# Side-chain substitutions in a minibinder against an HxlR-family regulator

The site on this bacterial HxlR-family transcriptional regulator poses a problem of mixed chemistry. Its helices present leucine, valine and methionine side chains among charged and polar neighbors, so a binder has to cover greasy surface while accommodating groups that need water or a hydrogen-bond partner. The structures here are modeled, so every effect on binding is a prediction rather than a measurement.

Target sequence: MVRRQVTDPVFPQCPIRNVLARIGDRWSLLTLLTLQGSDKPMRFKELSKAIPDVSQKMLASTLKELEADDLVNRQAYVEIPPRVEYSLTDRGRSLMPLLNQLVEWSLGNMSEIIASRKKYVEEHGDETDSDGHGKTATRGSRKPQSSGRFL

Starting binder, 73 residues: SALEELLALMERGLRLRSEDVRYGVRVIRPQVAEARRQGPEAYERRLALAIPALRAMVEQGEEDDAEERRRRQ

In silico complex, binder last:
């Protein structure tokens, strides 16, 4: 019997880490937000259209992880052709107010966070904000290609 | 209107090279749609939060793109 390598261990005793991982995962967050905003369960193609830039492979993986955590429900209907739909579970719905509050906090603080990061970078000299008078080592960013071979 | 400004900022943001700004637009869009479904007070509050946040991200991204164009010249 050939046993497939388990890709991720299951740690049911670490629910805090699982929730925090979903907040930090861009595709999981967008998927949950998209399902929250939908009046009805959504098909895979509808989700893919609503989340531009996610690959089908990544969306499928994201949905499997969310289903495994019981945040998303997957329902298959016996019909021709078969229909599969996704929706939030009760657990997923109970998480959404917390996620919405975190997004709200981020929106309300975004301008000041951006300004603070710019000031920090300027004071610590990691950017190209000075016109060549920075420390020589501080321009460790990529140098222009000197060969000039475009042909 | 506030909605017109938000839509214009989203359009500008989706044209930028920054994947982070485009991600921000994609988060904001469903958030505004959900607030609209919750009612007019929630909707207006979300617009008031989203517009300044999106403006800051878009303006920074446009400055970054402009600087990149100058470096390539």
């Amino acid at each position: 019997m050939v046993r497939r390598q388990v890709t991720d261990p299951v740690f049911p005793q670490c629910p805090i880490r699982n929730v925090l991982a979903r907040i930090g995962d861009r595709w999981s967050l967008l998927t949950l937000l998209t399902l929250q905003g939908s009046d009805k369960p959504m098909r895979f193609k509808e989700l893919s259209k609503a989340i531009p830039d996610v690959s089908q492979k990544m969306l499928a993986s994201t949905l499997k992880e969310l289903e495994a955590d019981d945040l998303v429900n997957r329902q298959a209907y016996v019909e021709i052709p078969p229909r599969v739909e996704y929706s939030l579970t009760d657990r997923g719905r109970s998480l959404m107010p917390l996620l919405n509050q975190l997004v709200e906090w981020s929106l309300g603080n975004m301008s000041e966070i951006i300004a603070s990061r710019k000031k920090y970078v300027e004071e610590h000299g990691d950017e190209t904000d000075s016109d060549g008078h920075g420390k020589t080592a501080t321009r460790g960013s990529r140098k222009p290609q000197s060969s000039g071979r475009f042909l | 209107s506030a909605l017109e400004e938000l839509l214009a900022l989203m359009e500008r943001g989706l044209r930028l090279r920054s994947e982070d700004v485009r991600y921000g637009v994609r988060v904001i869009r469903p958030q505004v749609a959900e607030a609209r479904r919750q009612g007019p007070e929630a909707y207006e509050r979300r617009l008031a939060l989203a517009i300044p946040a999106l403006r800051a991200m878009v303006e920074q991204g446009e400055e970054d793109d402009a600087e990149e164009r100058r470096r390539r010249q």

Helix 2 of the binder lies across target Leu30, Leu33 and Val103, while helix 3 meets target Leu107 and Met110. Salt bridges reach target Arg26, Asp39, Asp53, Glu104 and Lys118. Each candidate carries one substitution, chosen by a script, and is compared with the running best from which it is made.

## Gln60Asp

Gln60Asp leaves predicted binding about the same. The glutamine, on binder helix 3, hydrogen-bonds to target Lys118, whereas aspartate forms a salt bridge with that lysine and touches target Ile114. The cost of taking water from a carboxylate may offset the new attraction. The starting design remains the running best.

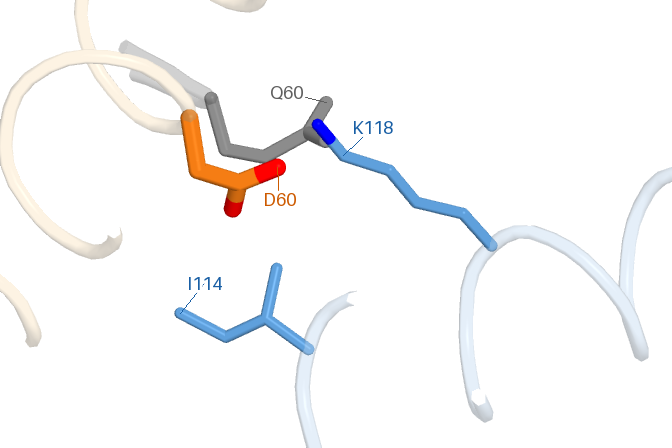
Gln60Asp with target Ile114 and Lys118, showing the old side chain in gray, the new one in orange and target residues in blue. Each close-up shows one of several predicted models, with close polar atoms joined by dashes; the text counts only contacts that most of the models share.

## Glu67Phe

With Glu67Phe, the prediction hardly moves. This helix 3 glutamate has no stable partner on the target, and phenylalanine only grazes target Arg142. The ring probably buries too little surface to matter, and it is not kept.

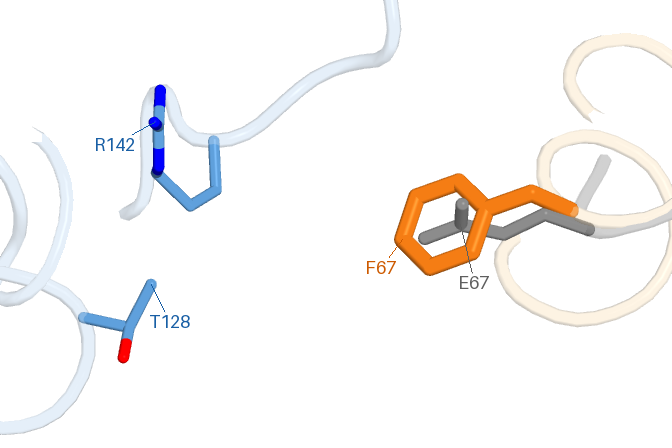
Glu67Phe with target Thr128 and Arg142.

## Arg46Leu

Arg46Leu brings a large predicted gain. On binder helix 3, the arginine forms a salt bridge with target Glu104, while leucine makes only glancing contact with target Glu104 and Leu107. The hydrogen bond from binder Gln31 to target Asn100 also disappears.

These contacts do not explain the gain. Leucine may suit the binder's own fold or ease charge crowding beside binder Arg45, but both ideas are conjecture. This candidate becomes the running best.

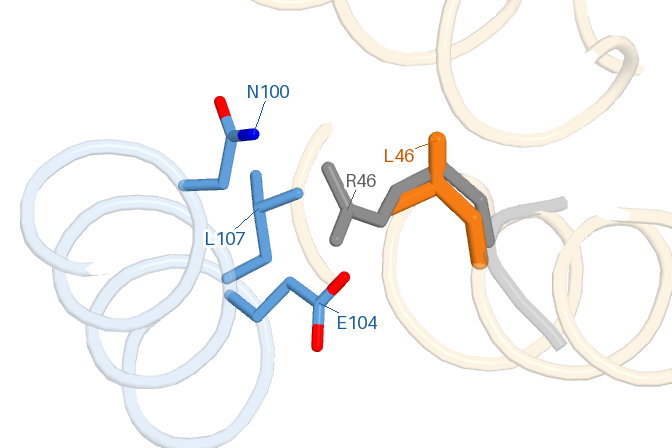
Arg46Leu with target Asn100, Glu104 and Leu107.

## Arg37Asn

Predicted binding holds level with Arg37Asn. In the running best, this helix 2 arginine rests against target Gly37 and hydrogen-bonds to its backbone. The shorter asparagine scarcely reaches target Gly37 and Asp39, and binder Arg45 loses its salt bridge to target Glu104. Those polar contacts appear to add little on balance. Arginine stays.

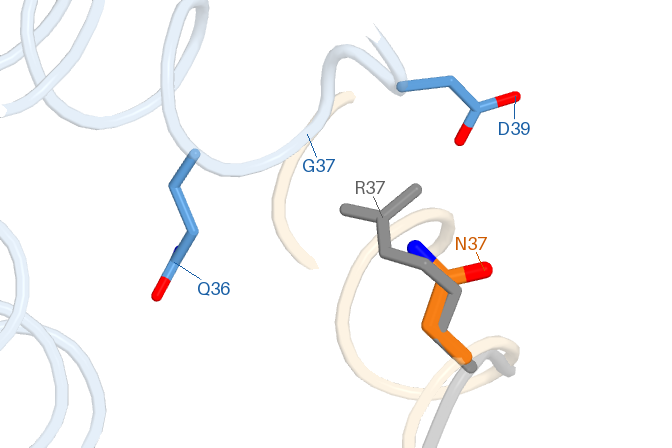
Arg37Asn with target Gln36, Gly37 and Asp39.

## Glu34Tyr

A predicted gain follows from Glu34Tyr. Both side chains lie against target Gln36 from helix 2, but with tyrosine present, binder Gln31 gains a hydrogen bond to that glutamine and binder Arg37 comes against target Asp39. The benefit could come from the ring, from these neighboring adjustments, or from removing a negative charge near an acidic part of the target. Glu34Tyr joins Arg46Leu in the running best.

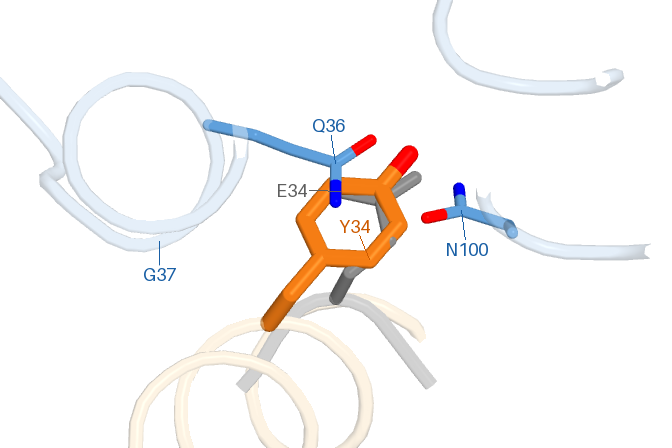
Glu34Tyr with target Gln36, Gly37 and Asn100.

## Ile28Tyr

Ile28Tyr produces a large predicted loss. The helix 2 isoleucine contacts target Leu107. Tyrosine also reaches target Val103 and Met110 and hydrogen-bonds to target Ser106, but the binder shifts on the site. Binder Leu49 and Ala50 move against target Leu107, while binder Val27 leaves target Val103.

The ring seems too bulky for this space, making its new contacts at the expense of the overall fit. Isoleucine is retained.

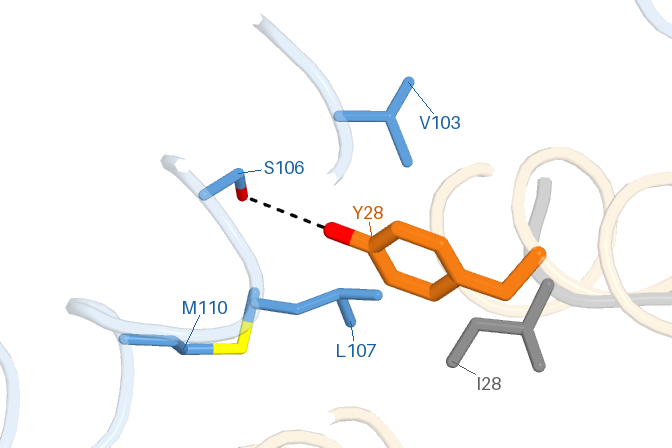
Ile28Tyr with target Val103, Ser106, Leu107 and Met110.

## Arg26Tyr

On binder helix 2, Arg26Tyr gives a predicted gain. Tyrosine covers the same target residues as arginine, Leu30, Pro52 and Asp53, and replaces the salt bridge to Asp53 with a hydrogen bond. Separately, binder Glu19 loses its salt bridge to the target's own Arg26.

A rigid ring plausibly suits the leucine and proline surface better than a flexible, charged chain, while the hydroxyl still offers the aspartate a partner. The running best is now Arg26Tyr + Glu34Tyr + Arg46Leu.

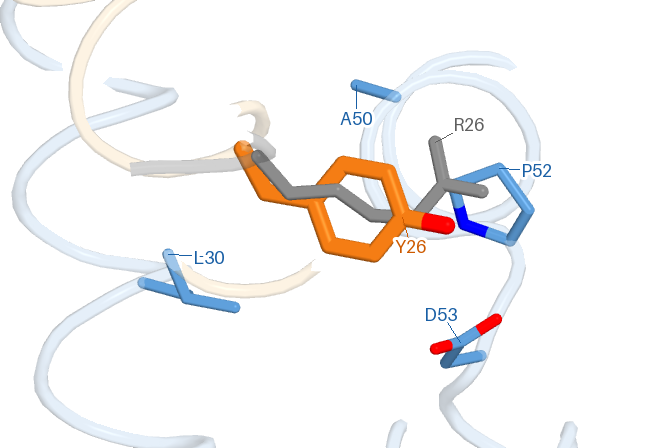
Binder Arg26Tyr with target Leu30, Ala50, Pro52 and Asp53.

## Ala53Leu

The result of Ala53Leu is a predicted loss. Like alanine, leucine sits on target Leu107 and Met110 from helix 3. Nearby, however, binder Ala56 parts from target Ser111 and binder Met57 from target Met110. Binder Tyr23 also loses its hydrogen bond to the backbone of target Arg26. The larger side chain probably props the helix away from the target, and it is not carried forward.

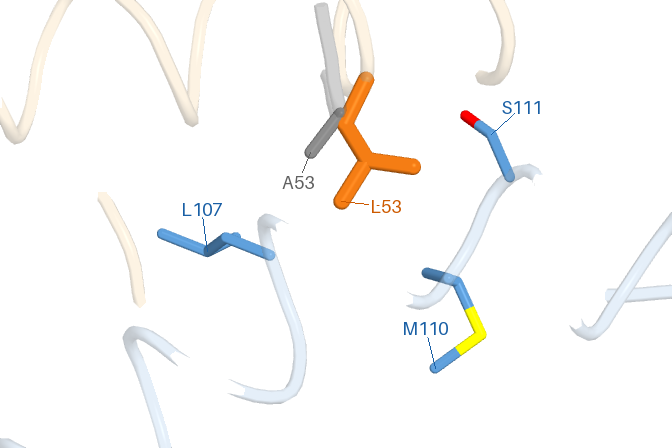
Ala53Leu with target Leu107, Met110 and Ser111.

## Tyr34Arg

Tyr34Arg is neutral in the prediction. Arginine keeps the contact with target Gln36, adds target Asn100 and forms a salt bridge with target Glu104. Binder Glu19 pairs with target Arg26 again, binder Arg37 trades its packing against target Asp39 for Gly37, and binder Gln31 loses its hydrogen bond to target Gln36.

These exchanges appear to balance, suggesting that binder position 34 does not require a ring. The running best keeps tyrosine.

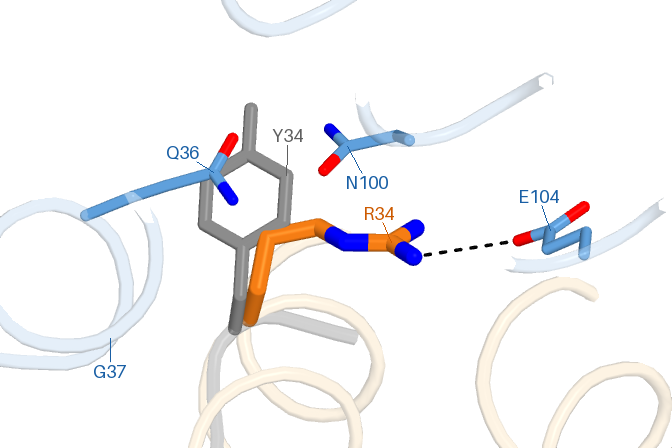
Tyr34Arg with target Gln36, Gly37, Asn100 and Glu104.

## Pro30Tyr

Pro30Tyr leads to a predicted loss. The helix 2 proline fits against target Leu33 and Thr34, whereas tyrosine contacts target Leu30 and Leu33 and hydrogen-bonds to the backbone of target Ala50. Binder Glu19 and Asp20 gain salt bridges to target Arg26, but binder Tyr23 and Gln31 lose their hydrogen bonds to the target, and binder Ala33 leaves target Gly37.

Although proline usually disfavors a helix, its compact shape or its effect on the backbone may help seat this one. Proline stays.

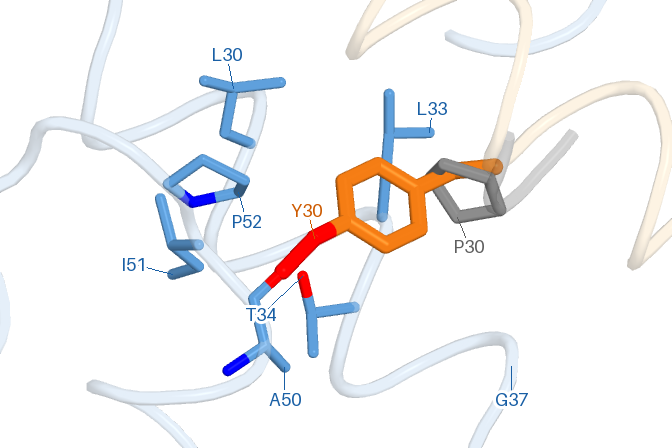
Pro30Tyr with target Leu30, Leu33, Thr34, Ala50 and nearby residues.

## Ala53Lys

For Ala53Lys, the outcome is a predicted loss. Lysine retains alanine's contact with target Leu107 and adds a hydrogen bond to target Ser111, but gives up target Met110. Farther along helix 3, binder Ala56 separates from target Ser111, and the salt bridge between binder Glu63 and target Lys118 breaks. As with leucine, extra volume is a likely cause, here perhaps compounded by a charge beside nonpolar surface. Alanine remains.

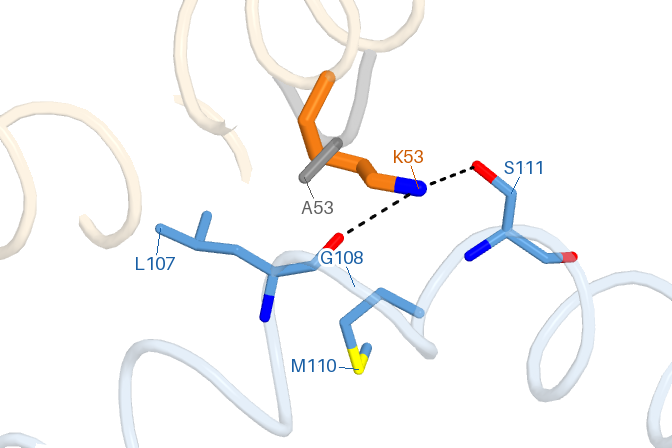
Ala53Lys with target Leu107, Gly108, Met110 and Ser111.

## Glu19Pro

Glu19Pro makes no appreciable difference to predicted binding. In the running best, this helix 2 glutamate only brushes target Arg26, and proline has similarly faint contact with target Asp53. The position seems too peripheral to matter much, and the substitution is set aside.

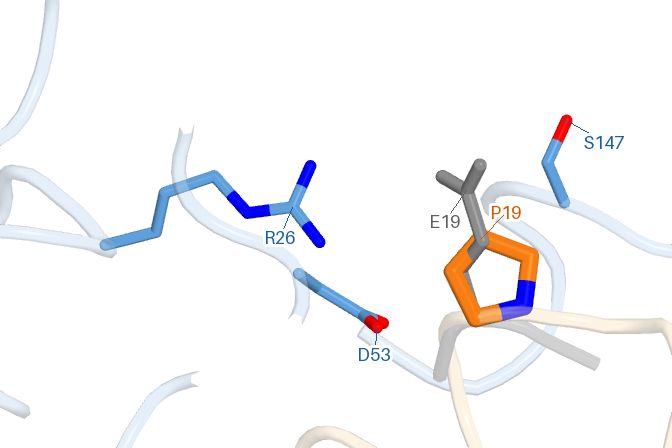
Glu19Pro with target Arg26, Asp53 and Ser147.

## Arg45Tyr

Neither a predicted gain nor a loss comes from Arg45Tyr. This helix 3 arginine has no persistent target contact in the running best, and tyrosine just skims target Glu104. Little is given up or added at the interface, and the running best stands.

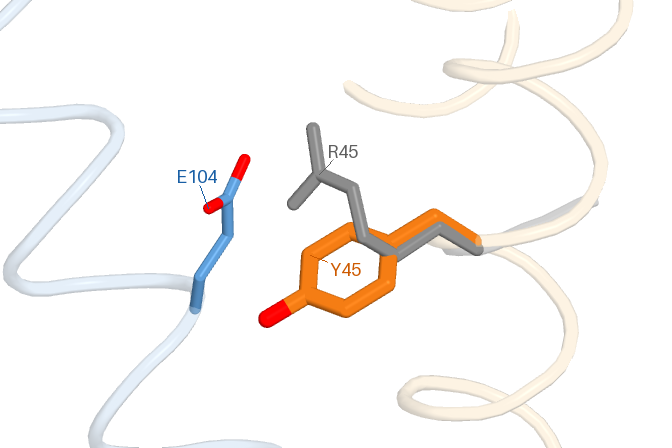
Arg45Tyr with target Glu104.

## Tyr34Phe

The Tyr34Phe candidate roughly matches the running best in predicted binding. Phenylalanine lies against target Gln36 as tyrosine does, so the hydroxyl looks dispensable. Since arginine also serves here, the earlier gain may owe more to removing glutamate than to any particular replacement. Tyrosine is carried forward.

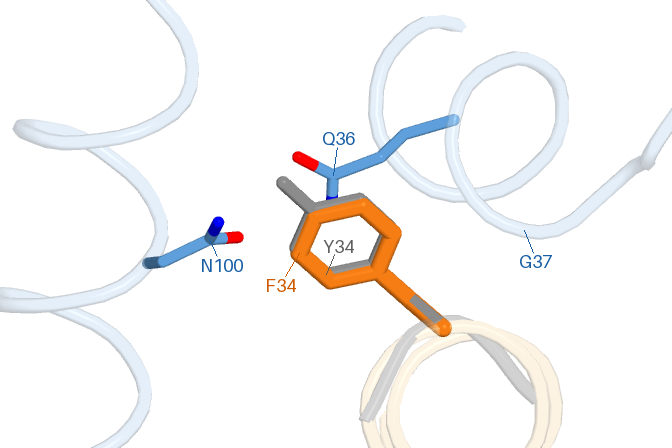
Tyr34Phe with target Gln36, Gly37 and Asn100.

## Ala33Arg

Ala33Arg leaves the prediction essentially unchanged. Both side chains touch target Gly37 from helix 2, and arginine finds no further partner. Its extra length presumably extends into solvent, and the substitution is not adopted.

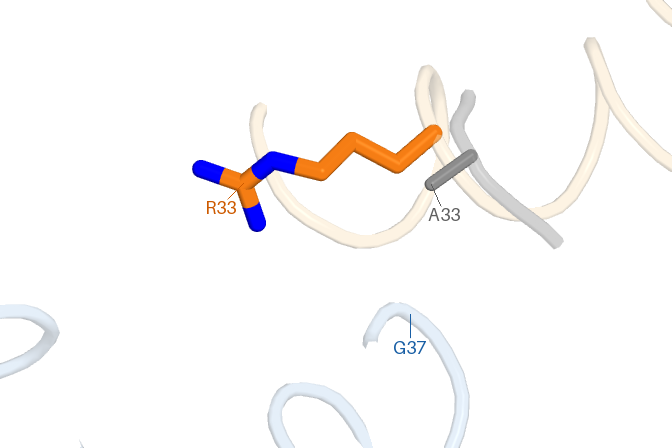
Ala33Arg with target Gly37.

## Arg71Ser

Predicted binding stays about the same with Arg71Ser. Near the end of binder helix 3, neither residue holds a lasting contact with the target, which fits the flat result. The running best is unchanged.

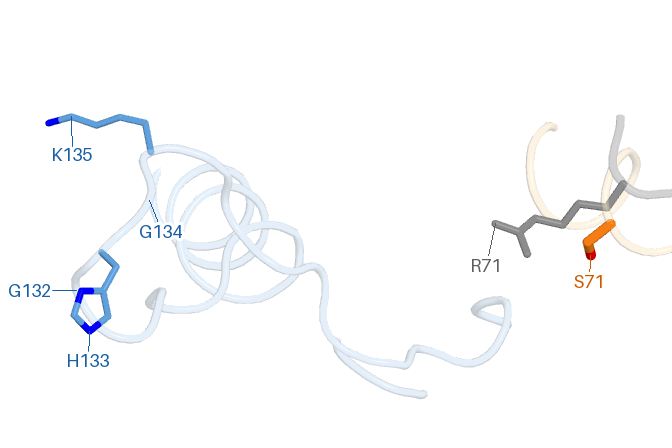
Arg71Ser with target Gly132, His133, Gly134 and Lys135.

## Ala53Ile

Ala53Ile results in a predicted loss. Isoleucine preserves the contacts with target Leu107 and Met110, while binder Leu49 gains target Leu107 and binder Glu19 regains its salt bridge to target Arg26. Yet binder Ala56 and Met57 lose their contacts with target Ser111 and Met110, and binder Tyr23 loses its hydrogen bond to the target backbone.

Leucine, lysine and isoleucine all separate binder Ala56 from target Ser111, which points to size as their shared problem. Alanine is kept.

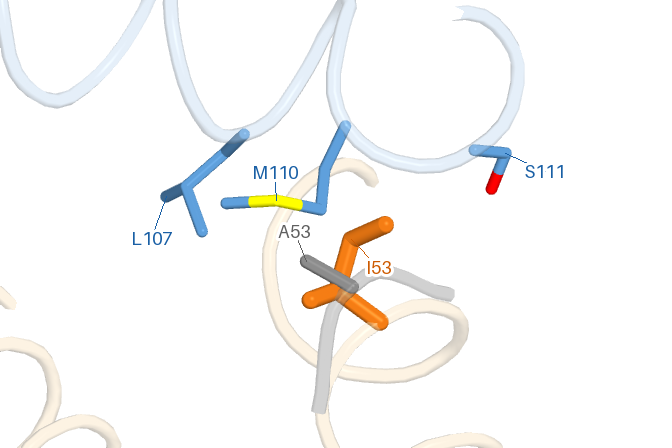
Ala53Ile with target Leu107, Met110 and Ser111.

## Tyr23Phe

With Tyr23Phe, predicted binding is level. The helix 2 ring still rests on target Arg26 and Leu30, but without the hydroxyl it cannot hydrogen-bond to that arginine's backbone. Binder Glu19 regains its salt bridge to the same arginine. Either the ring does most of the work or the salt bridge compensates. Tyrosine stays.

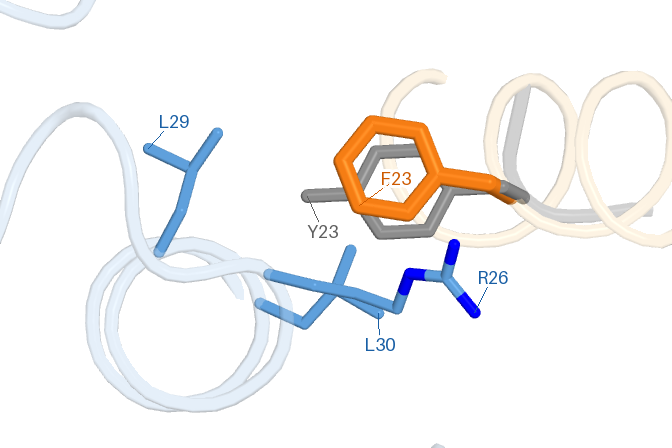
Tyr23Phe with target Arg26, Leu29 and Leu30.

## Val27Leu

Val27Leu has little effect on the prediction. The helix 2 valine touches target Leu30, Leu33 and Val103, whereas leucine keeps only Leu33. The contacts do not explain why this narrower footprint is tolerated. The running best retains valine.

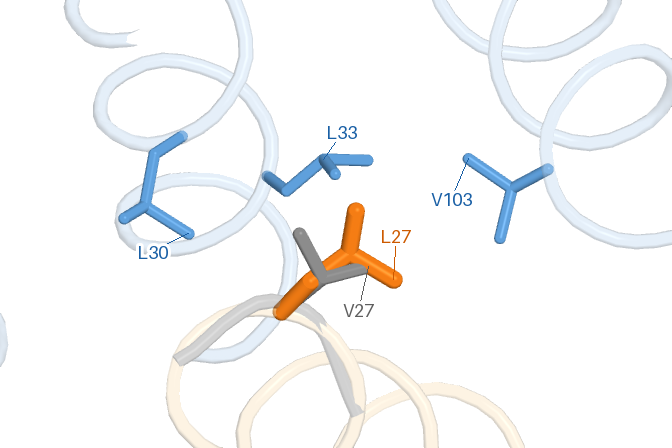
Val27Leu with target Leu30, Leu33 and Val103.

## Arg26Tyr + Glu34Tyr + Arg46Leu

The best design overall carries Arg26Tyr + Glu34Tyr + Arg46Leu. It shows a large predicted gain over the starting binder, and its interface is modeled with confidence.

Final sequence: SALEELLALMERGLRLRSEDVRYGVYVIRPQVAYARRQGPEAYERLLALAIPALRAMVEQGEEDDAEERRRRQ

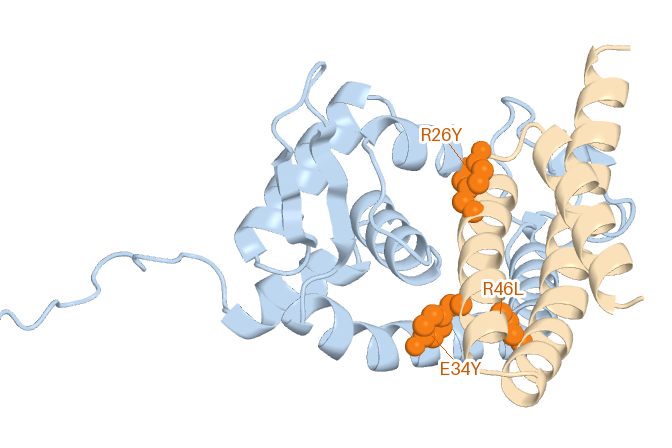
The whole final complex, with the target in pale blue, the binder in pale orange and the side chains that differ from the start as orange spheres.

## What this target wants from a binder

The predictions favor a close-fitting, largely nonpolar center. Binder Val27, Ile28 and Pro30 cover target Leu30, Leu33, Thr34, Val103 and Leu107, while binder Ala53, Ala56 and Met57 meet target Leu107, Met110 and Ser111. Binder position 27 accepts leucine, but position 53 does best with alanine. Larger residues there, and tyrosine at 28 or 30, are the changes to avoid, even when they add a hydrogen bond.

Around that center, the models favor tyrosine at binder position 26, where it meets target Leu30, Pro52 and Asp53, and accept tyrosine or phenylalanine at 23. Binder position 34 does about equally well with tyrosine, phenylalanine or arginine, and less well with glutamate. Leucine is strongly preferred to arginine at binder position 46, although direct contacts do not show why.

At the rim, the substitutions tried change little, and an added salt bridge is no reliable sign of a predicted gain. The predictions favor side chains that suit their local surface while leaving both binder helices seated against the target.